# A nanobody interface on a Pseudomonas acyl carrier protein

The target is an acyl carrier protein from Pseudomonas, possibly one domain of it, with the sequence: MNLAPNFPEDLAMQQLLQLLHEEIGLPEHKTLRLETAINLDLDCDGAEANQLMEALEQGFAVDLNDYDAYRYFQPPVFDVFLKNRAKGRGDKLPLTIGMLYLAIKAQRWDTQTLENL

The starting binder is a 119-residue nanobody (VHH): QVQLVESGGGLVQAGGSLRLSCAASGSIFNIPQMGWYRQAPGKQRELVAAITRLGLENYADSVKGRFTISRDNAKNTVYLQMNSLKPGDTAVYYCNLRRSIRGEFYDYWGQGTQVTVSS

Here is the predicted structure of the unmutated complex.
Amino acid sequence: MNLAPNFPEDLAMQQLLQLLHEEIGLPEHKTLRLETAINLDLDCDGAEANQLMEALEQGFAVDLNDYDAYRYFQPPVFDVFLKNRAKGRGDKLPLTIGMLYLAIKAQRWDTQTLENL
Amino acid sequence: QVQLVESGGGLVQAGGSLRLSCAASGSIFNIPQMGWYRQAPGKQRELVAAITRLGLENYADSVKGRFTISRDNAKNTVYLQMNSLKPGDTAVYYCNLRRSIRGEFYDYWGQGTQVTVSS
Repeated sequence: MNLAPNFPEDLAMQQLLQLLHEEIGLPEHKTLRLETAINLDLDCDGAEANQLMEALEQGFAVDLNDYDAYRYFQPPVFDVFLKNRAKGRGDKLPLTIGMLYLAIKAQRWDTQTLENL
Repeated sequence: QVQLVESGGGLVQAGGSLRLSCAASGSIFNIPQMGWYRQAPGKQRELVAAITRLGLENYADSVKGRFTISRDNAKNTVYLQMNSLKPGDTAVYYCNLRRSIRGEFYDYWGQGTQVTVSS
């Protein structure tokens, strides 16, 4: 696994990368960047995303009240029956490694801040 | 419910050390963070140190390099090793436990333990 030079070298990033490896898998031959999107570049699906975000809350004490999964992921198959949650499936915003790291450091997901880095 | 029992406070001379402990009992699952706050007379309660379940540590600037927080997840106990104590560290130290229930954080507090640092 290769990391771009601008990755923070602190414990939070080390633990985030370990969590990402465990929950979704990280490519051995691809250079990872802070702008790498787990949903668009790394094939993270909705079930994996739910587990990852729960681990952020439980392991890093990240307040997820402002987190809206449907900005980044399609709903689970059962939620697709409601149709209104499937709108904009082709328009998903990137959920990046950098956003996850900053949320851990802040202990809070703030959608406006994170999406306007 | 959650019960928090602090111990380890007391009187110590400047330059000395103390180790605080806080053991949690009761419904003690889903505890993303534990920590210590302190309150000196006439002042607001302030964060001293906190530690997440996965071990990320956060310290007030006034104690960085002198205090070390640690956590034993198996015993649900948080410790604060306080070295190079100064008279300005004199306060009641409160254990804090942050529990997560259905995505909401709830804070629980101990009754506090007095730390007095004489010059």

The site comprises helical target residues, including L11, A12, Q15, L19, E22 and E57 to F60, and the loop residues A61 to D63, N65 and Q107. In the starting design, CDR1 lies against target Q58, A61 and Q107, CDR2 covers target G59, F60 and the helix around Q15, and CDR3 runs along target E57 to D63. Numbering is sequential along each chain and follows no antibody scheme.

All structures and outcomes here are computed predictions, and none has been tested at the bench. Every edit is made in the binder, and each mutant is compared with the parent, the best design up to that point.

## CDR1 and CDR2 around target G59

For Q33L, the predicted effect on binding is strongly unfavorable. In the parent, Q33 of CDR1 rests against target A61 and hydrogen bonds to target Q107, whereas the mutant cannot be placed reliably on the target. Leucine has similar bulk but no amide, which suggests that this position needs a polar partner for Q107. Q33 is retained.

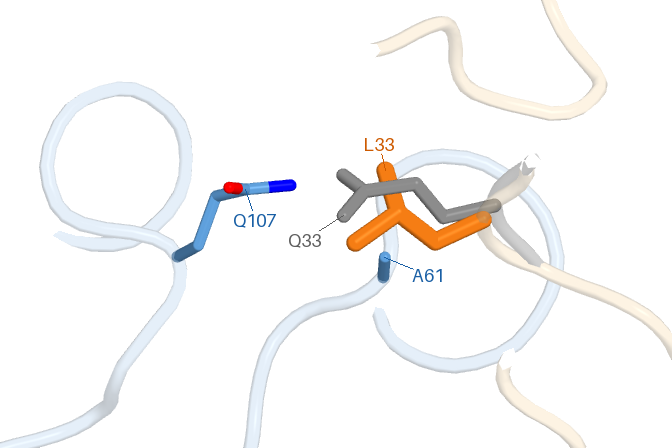
Q33L laid onto the parent's pose near target A61 and Q107, with the old side chain in gray, the new one in orange and target residues in blue. Each close-up shows one of several predicted models, with close polar atoms joined by dashes; the description keeps to bonds found in a majority of the models.

The outcome of T52V is a predicted gain in binding. T52, in CDR2, hydrogen bonds to the backbone of target G59 and touches target F60. Valine gives up that bond and makes nonpolar contact with both residues. Because the edit keeps the branched shape while exchanging a hydroxyl for a methyl, the likely lesson is that the surface beside the F60 ring prefers hydrocarbon. This mutant becomes the parent.

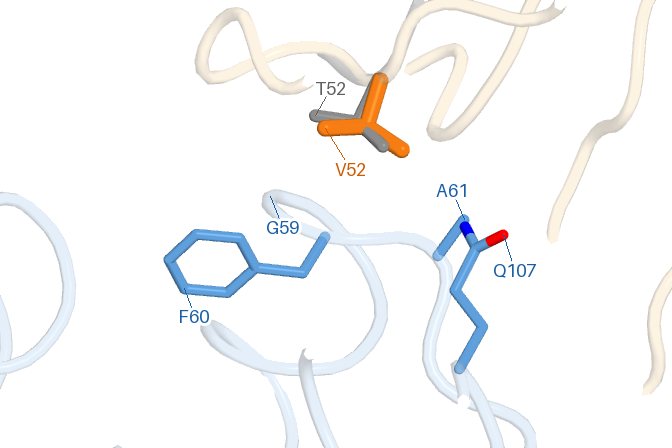
T52V beside target G59, F60, A61 and Q107.

Turning to N30S, the computed verdict is strongly unfavorable. N30 of CDR1 lies against target Q58, and the shorter serine forms a hydrogen bond to that residue. The contacts do not explain the loss, but they show that a new hydrogen bond is no guarantee of improvement. The parent stands.

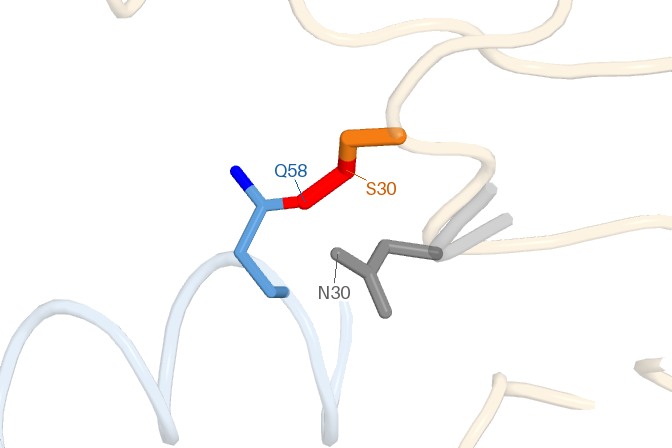
N30S next to target Q58.

## Position 32 and the surrounding loops

The combination of P32A, R53H and L56F is expected to bind much worse. In the parent, P32 of CDR1 contacts target Q58 and A61. In CDR2, R53 makes a main-chain hydrogen bond with target G59, and L56 sits on a hydrophobic patch formed by target L11, A12 and F60. The mutant has no dependable binding mode. Removing the proline or introducing either aromatic ring could disturb the fit, and this mutant cannot distinguish among them. All three edits are dropped.

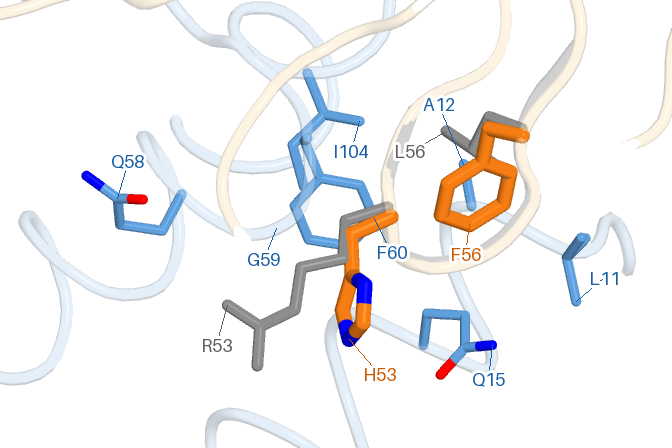
L56F and R53H laid onto the parent's pose, with target L11, A12, Q58, G59 and F60.

The predicted affinity of P32S comes out behind that of the parent. Serine still touches target Q58 and A61, and new contacts appear elsewhere: binder L54 meets target Q15, binder N58 hydrogen bonds to target Q107, and the backbone of binder G103 bonds to target E57. These additions do not account for a decline. A small polar residue may fill the space less well than the nonpolar proline ring, which is kept.

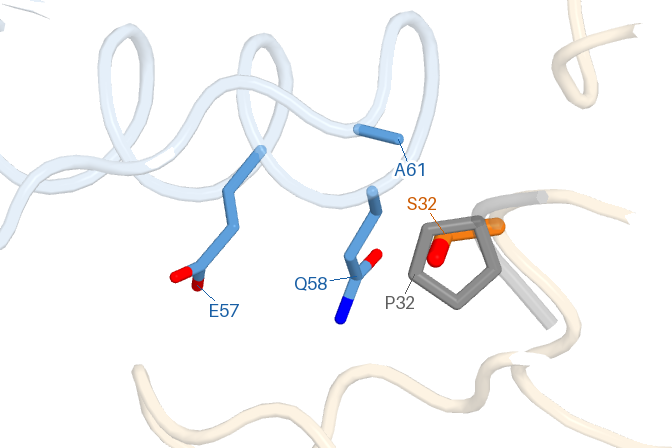
P32S with target E57, Q58 and A61.

P32A on its own is a large predicted regression from the parent. The contacts of proline with target Q58 and A61 give way to an uncertain pose, so this edit is sufficient to cause a loss like that of the earlier triple mutant, leaving R53H and L56F unjudged. Alanine, like serine, may be too small here, although the contacts do not say why it fares worse. It is discarded.

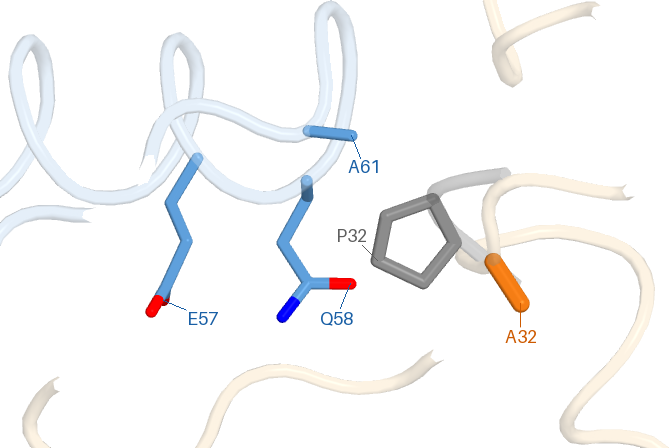
P32A laid onto the parent's pose near target E57, Q58 and A61.

For Q33F, S100F and G103N together, the predicted effect is strongly unfavorable. The parent's Q33 hydrogen bonds to target Q107, while in CDR3, S100 bonds to target E57 and G103 only grazes target E57 and N65. No credible complex emerges for the mutant. Neither phenylalanine side chain can supply the bond it replaces, a plausible cause that cannot be separated from the loss of a flexible glycine. The parent is unchanged.

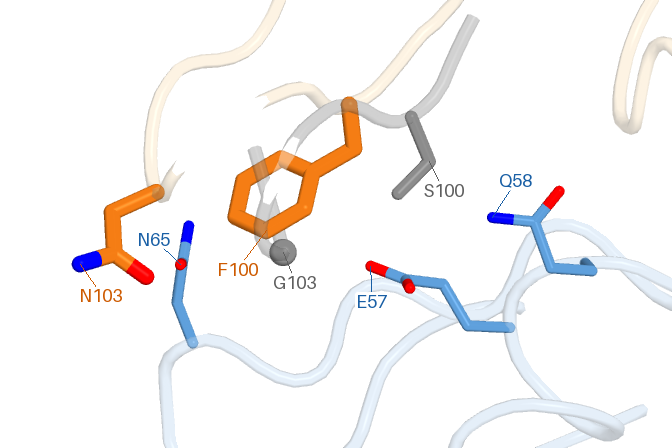
S100F and G103N laid onto the parent's pose, with target E57, Q58 and N65.

The outcome of P32Q, G103K and F105L is a predicted loss of binding. Q32 keeps the contact with target A61 and hydrogen bonds to target E57, including its backbone, but no longer lies against target Q58. In CDR3, K103 merely brushes E57. So does L105, whereas F105 spans target E57, A61, V62 and D63.

Elsewhere, binder V52 gains contact with target A61, and binder R53 and N58 bond to target Q58 and Q107 respectively, while binder Q33 loses its bond to Q107. The new polar contacts may fail to repay the lost aromatic coverage, though no edit is isolated. None is carried forward.

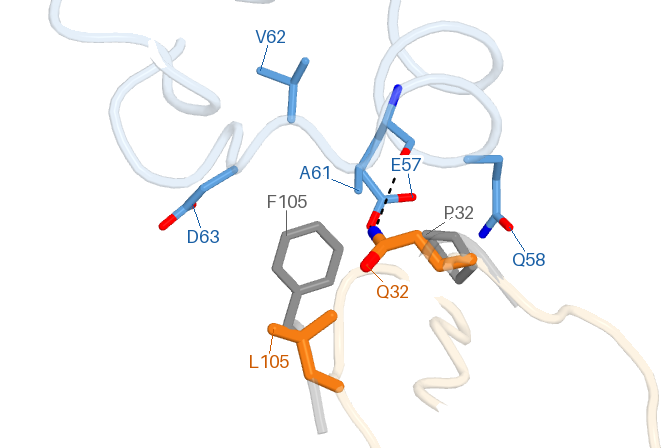
P32Q and F105L with target E57, Q58, A61, V62 and D63.

With N30Y, P32R and G103L, the computed verdict is strongly unfavorable. The parent's N30 and P32 both lie close against target Q58, with P32 also on target A61, and G103 sits at the fringe near target E57 and N65. The mutant's position on the target is unresolved. Every edit adds bulk, so crowding is a reasonable inference, without indicating where it arises. The parent is kept.

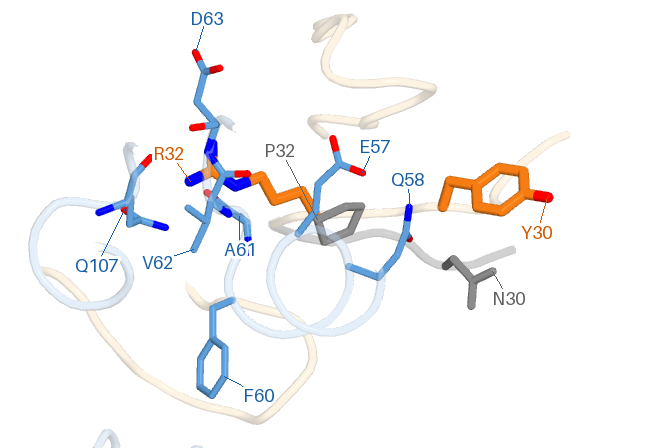
P32R and N30Y laid onto the parent's pose, with target residues including E57, Q58 and A61.

## CDR3 along target E57 to D63

S100T is expected to bind much worse. Serine hydrogen bonds to target E57, whereas threonine touches that residue without forming the bond. Both carry a hydroxyl, so the extra methyl probably prevents it from pointing toward the carboxylate. S100 stays.

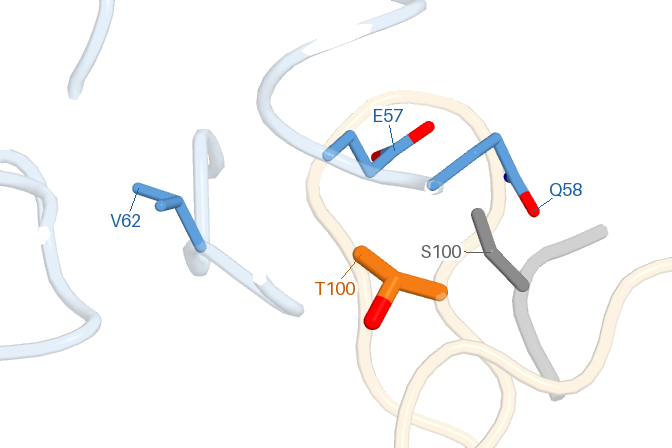
S100T with target E57, Q58 and V62.

The predicted affinity of F105I falls far behind that of the parent. The phenylalanine lies across target E57, A61, V62 and D63, and with isoleucine the pose becomes unreliable. Taken with the meager contact made by L105, this suggests that hydrophobicity is insufficient and that the reach and flat face of the ring matter. F105 is retained.

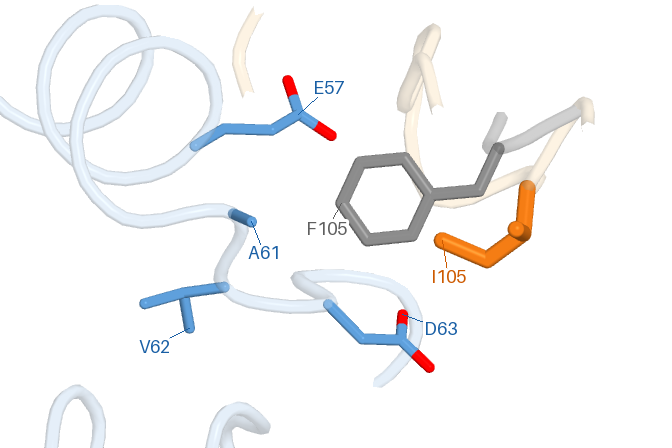
F105I beside target E57, A61, V62 and D63.

## CDR2 between target F60 and the Q15 helix

V52Q, L54T and S100R together are a large predicted regression. In the parent, V52 and L54 both cover target G59 and F60, the L54 backbone hydrogen bonds to target Q15 and G59, and S100 bonds to target E57. The mutant finds no trustworthy placement. It makes the surface facing F60 more polar and puts a long residue where even threonine does poorly, and either could contribute. The edits are set aside.

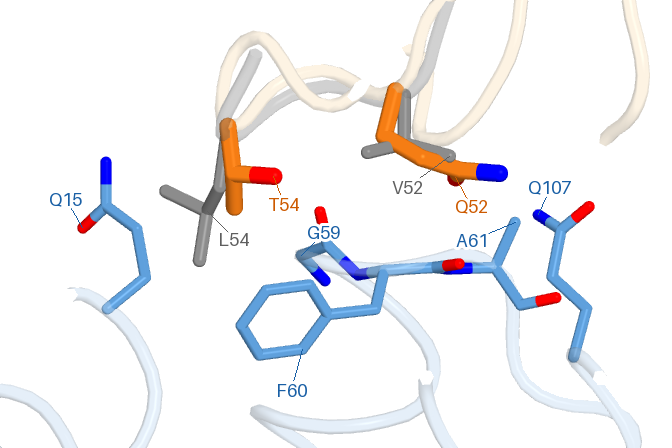
L54T and V52Q laid onto the parent's pose, with target Q15, G59 and F60.

For L54R, the predicted effect on binding is favorable. Arginine preserves leucine's contact with target G59 and F60 and its main-chain bond to G59. It also hydrogen bonds to target Q15, previously engaged through the backbone, reaches target L19 and forms a salt bridge with target E22. Its aliphatic stem apparently does the work of leucine while its charged tip reaches a complementary acid. This mutant becomes the parent.

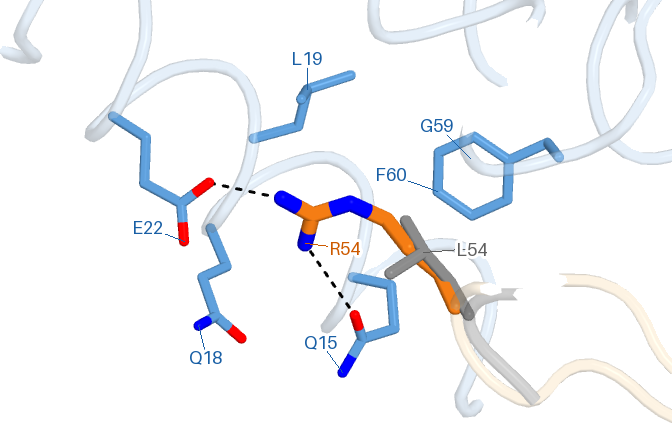
L54R with target Q15, Q18, L19, E22, G59 and F60.

The outcome of R54S, L56S and F105I is a large predicted loss of binding, with no well-defined complex. Serine is too short to reproduce the salt bridge from R54 to target E22, or the coverage of target L11, A12 and F60 by L56. F105I removes the ring from target E57 to D63 and was already damaging alone, so the cost of each serine is unknown. The parent stands.

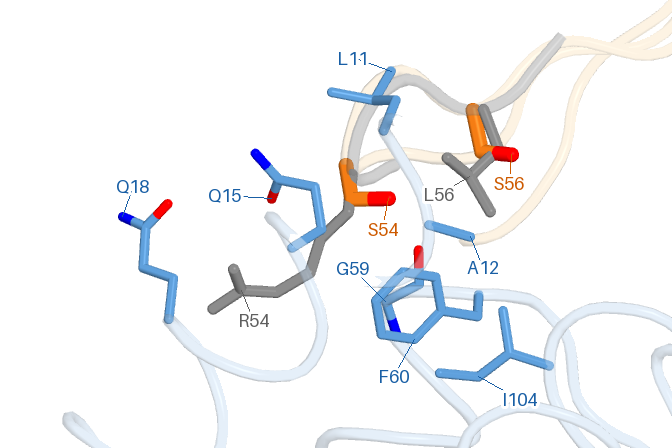
R54S and L56S laid onto the parent's pose, with target residues including L11, A12, Q15 and F60.

Turning to V52K, the computed verdict is strongly unfavorable. Valine sits against target F60, while the lysine mutant cannot be docked with any certainty. A long, charged side chain probably fits poorly in a space suited to a compact nonpolar one, in keeping with the advantage of valine over threonine. V52 is kept.

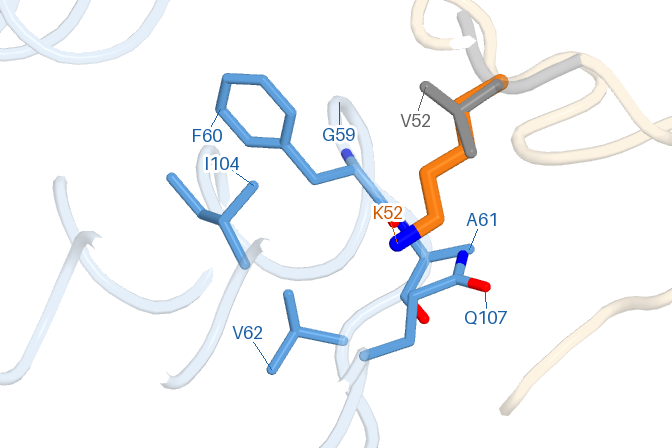
V52K laid onto the parent's pose, with target residues including G59, F60 and A61.

The mutant carrying V52T, R54L and E104R is expected to bind much worse. T52 regains its bond to the backbone of target G59, but L54 loses the contacts with target Q15, L19 and E22. Binder R53 exchanges its main-chain bond with G59 for a bond to the backbone of target Q58. In CDR3, E104 skims target N65, and R104 remains marginal near target E57 and N65. Undoing two favorable edits probably explains the loss, and the effect of E104R is not isolated. The parent is unchanged.

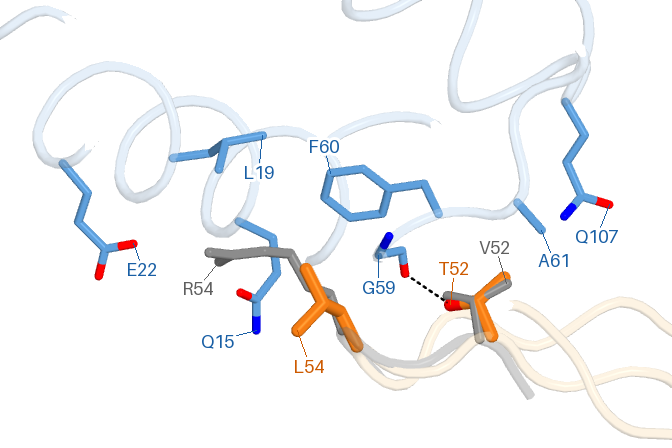
R54L and V52T with target Q15, L19, E22, G59 and F60.

## CDR1 beside target Q58

The predicted affinity of the mutant with N30S, P32V and R99E comes out ahead of the parent's. N30 makes only glancing contact with target Q58 in this parent, whereas S30 hydrogen bonds to it, and binder R53 gains a bond to the same residue. V32 preserves proline's contacts with target Q58 and A61, perhaps supplying nonpolar bulk that alanine and serine lack. Position 99, in CDR3, has no persistent target contact before or after.

No single edit can take the credit. N30S alone was strongly unfavorable in an earlier parent despite forming a bond to Q58, so its effect may depend on its surroundings. All three edits are carried forward.

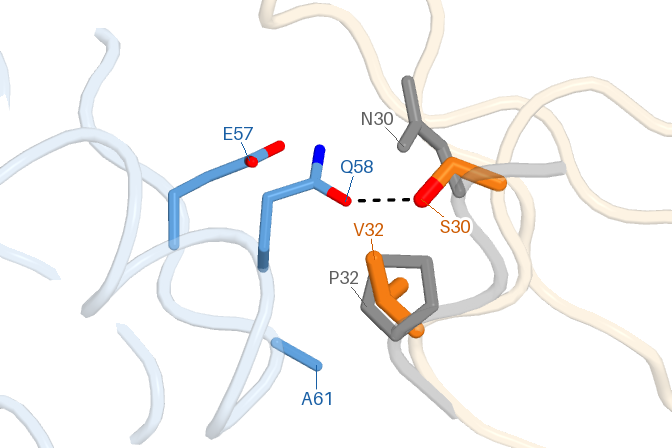
P32V and N30S with target E57, Q58 and A61.

## The interface as a whole

This last mutant is the best design overall. It carries N30S, P32V, T52V, L54R and R99E, has a confidently modelled interface, and is predicted to bind far better than the starting nanobody.

Its sequence is: QVQLVESGGGLVQAGGSLRLSCAASGSIFSIVQMGWYRQAPGKQRELVAAIVRRGLENYADSVKGRFTISRDNAKNTVYLQMNSLKPGDTAVYYCNLRESIRGEFYDYWGQGTQVTVSS

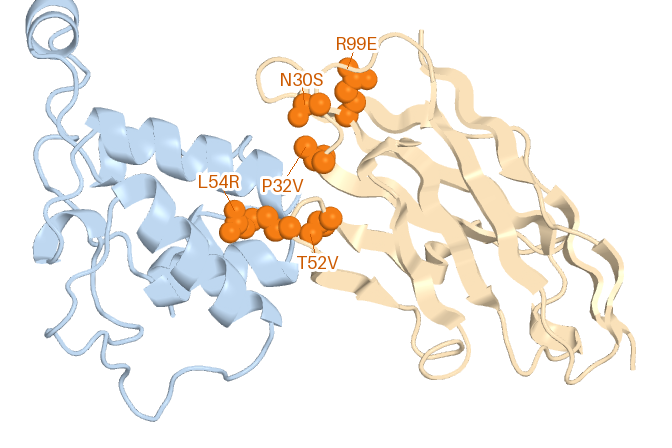
The final complex, with the target in pale blue, the binder in pale orange and side chains that differ from the start as orange spheres.

The predictions favor a binder whose CDR2 covers target G59 and F60, with a compact nonpolar valine at position 52 and an arginine at 54 that extends past target L19 to E22. Binder R53 and L56 complete this face, engaging target Q58 and G59 and the L11, A12 and F60 patch, though neither was varied alone. On the other loops, they favor glutamine at 33 for target Q107, a small hydroxyl at 100 for target E57, and an aromatic ring at 105 across target E57 to D63. Position 32 appears to need moderate nonpolar bulk against target Q58 and A61, while serine at 30 is supported only in the final combination.

The predictions disfavor a hydrophobic replacement at 33, a small residue at 32, a polar or charged one at 52, branching at 100 and an aliphatic substitute at 105. They also caution against trading close nonpolar contact for extra hydrogen bonds.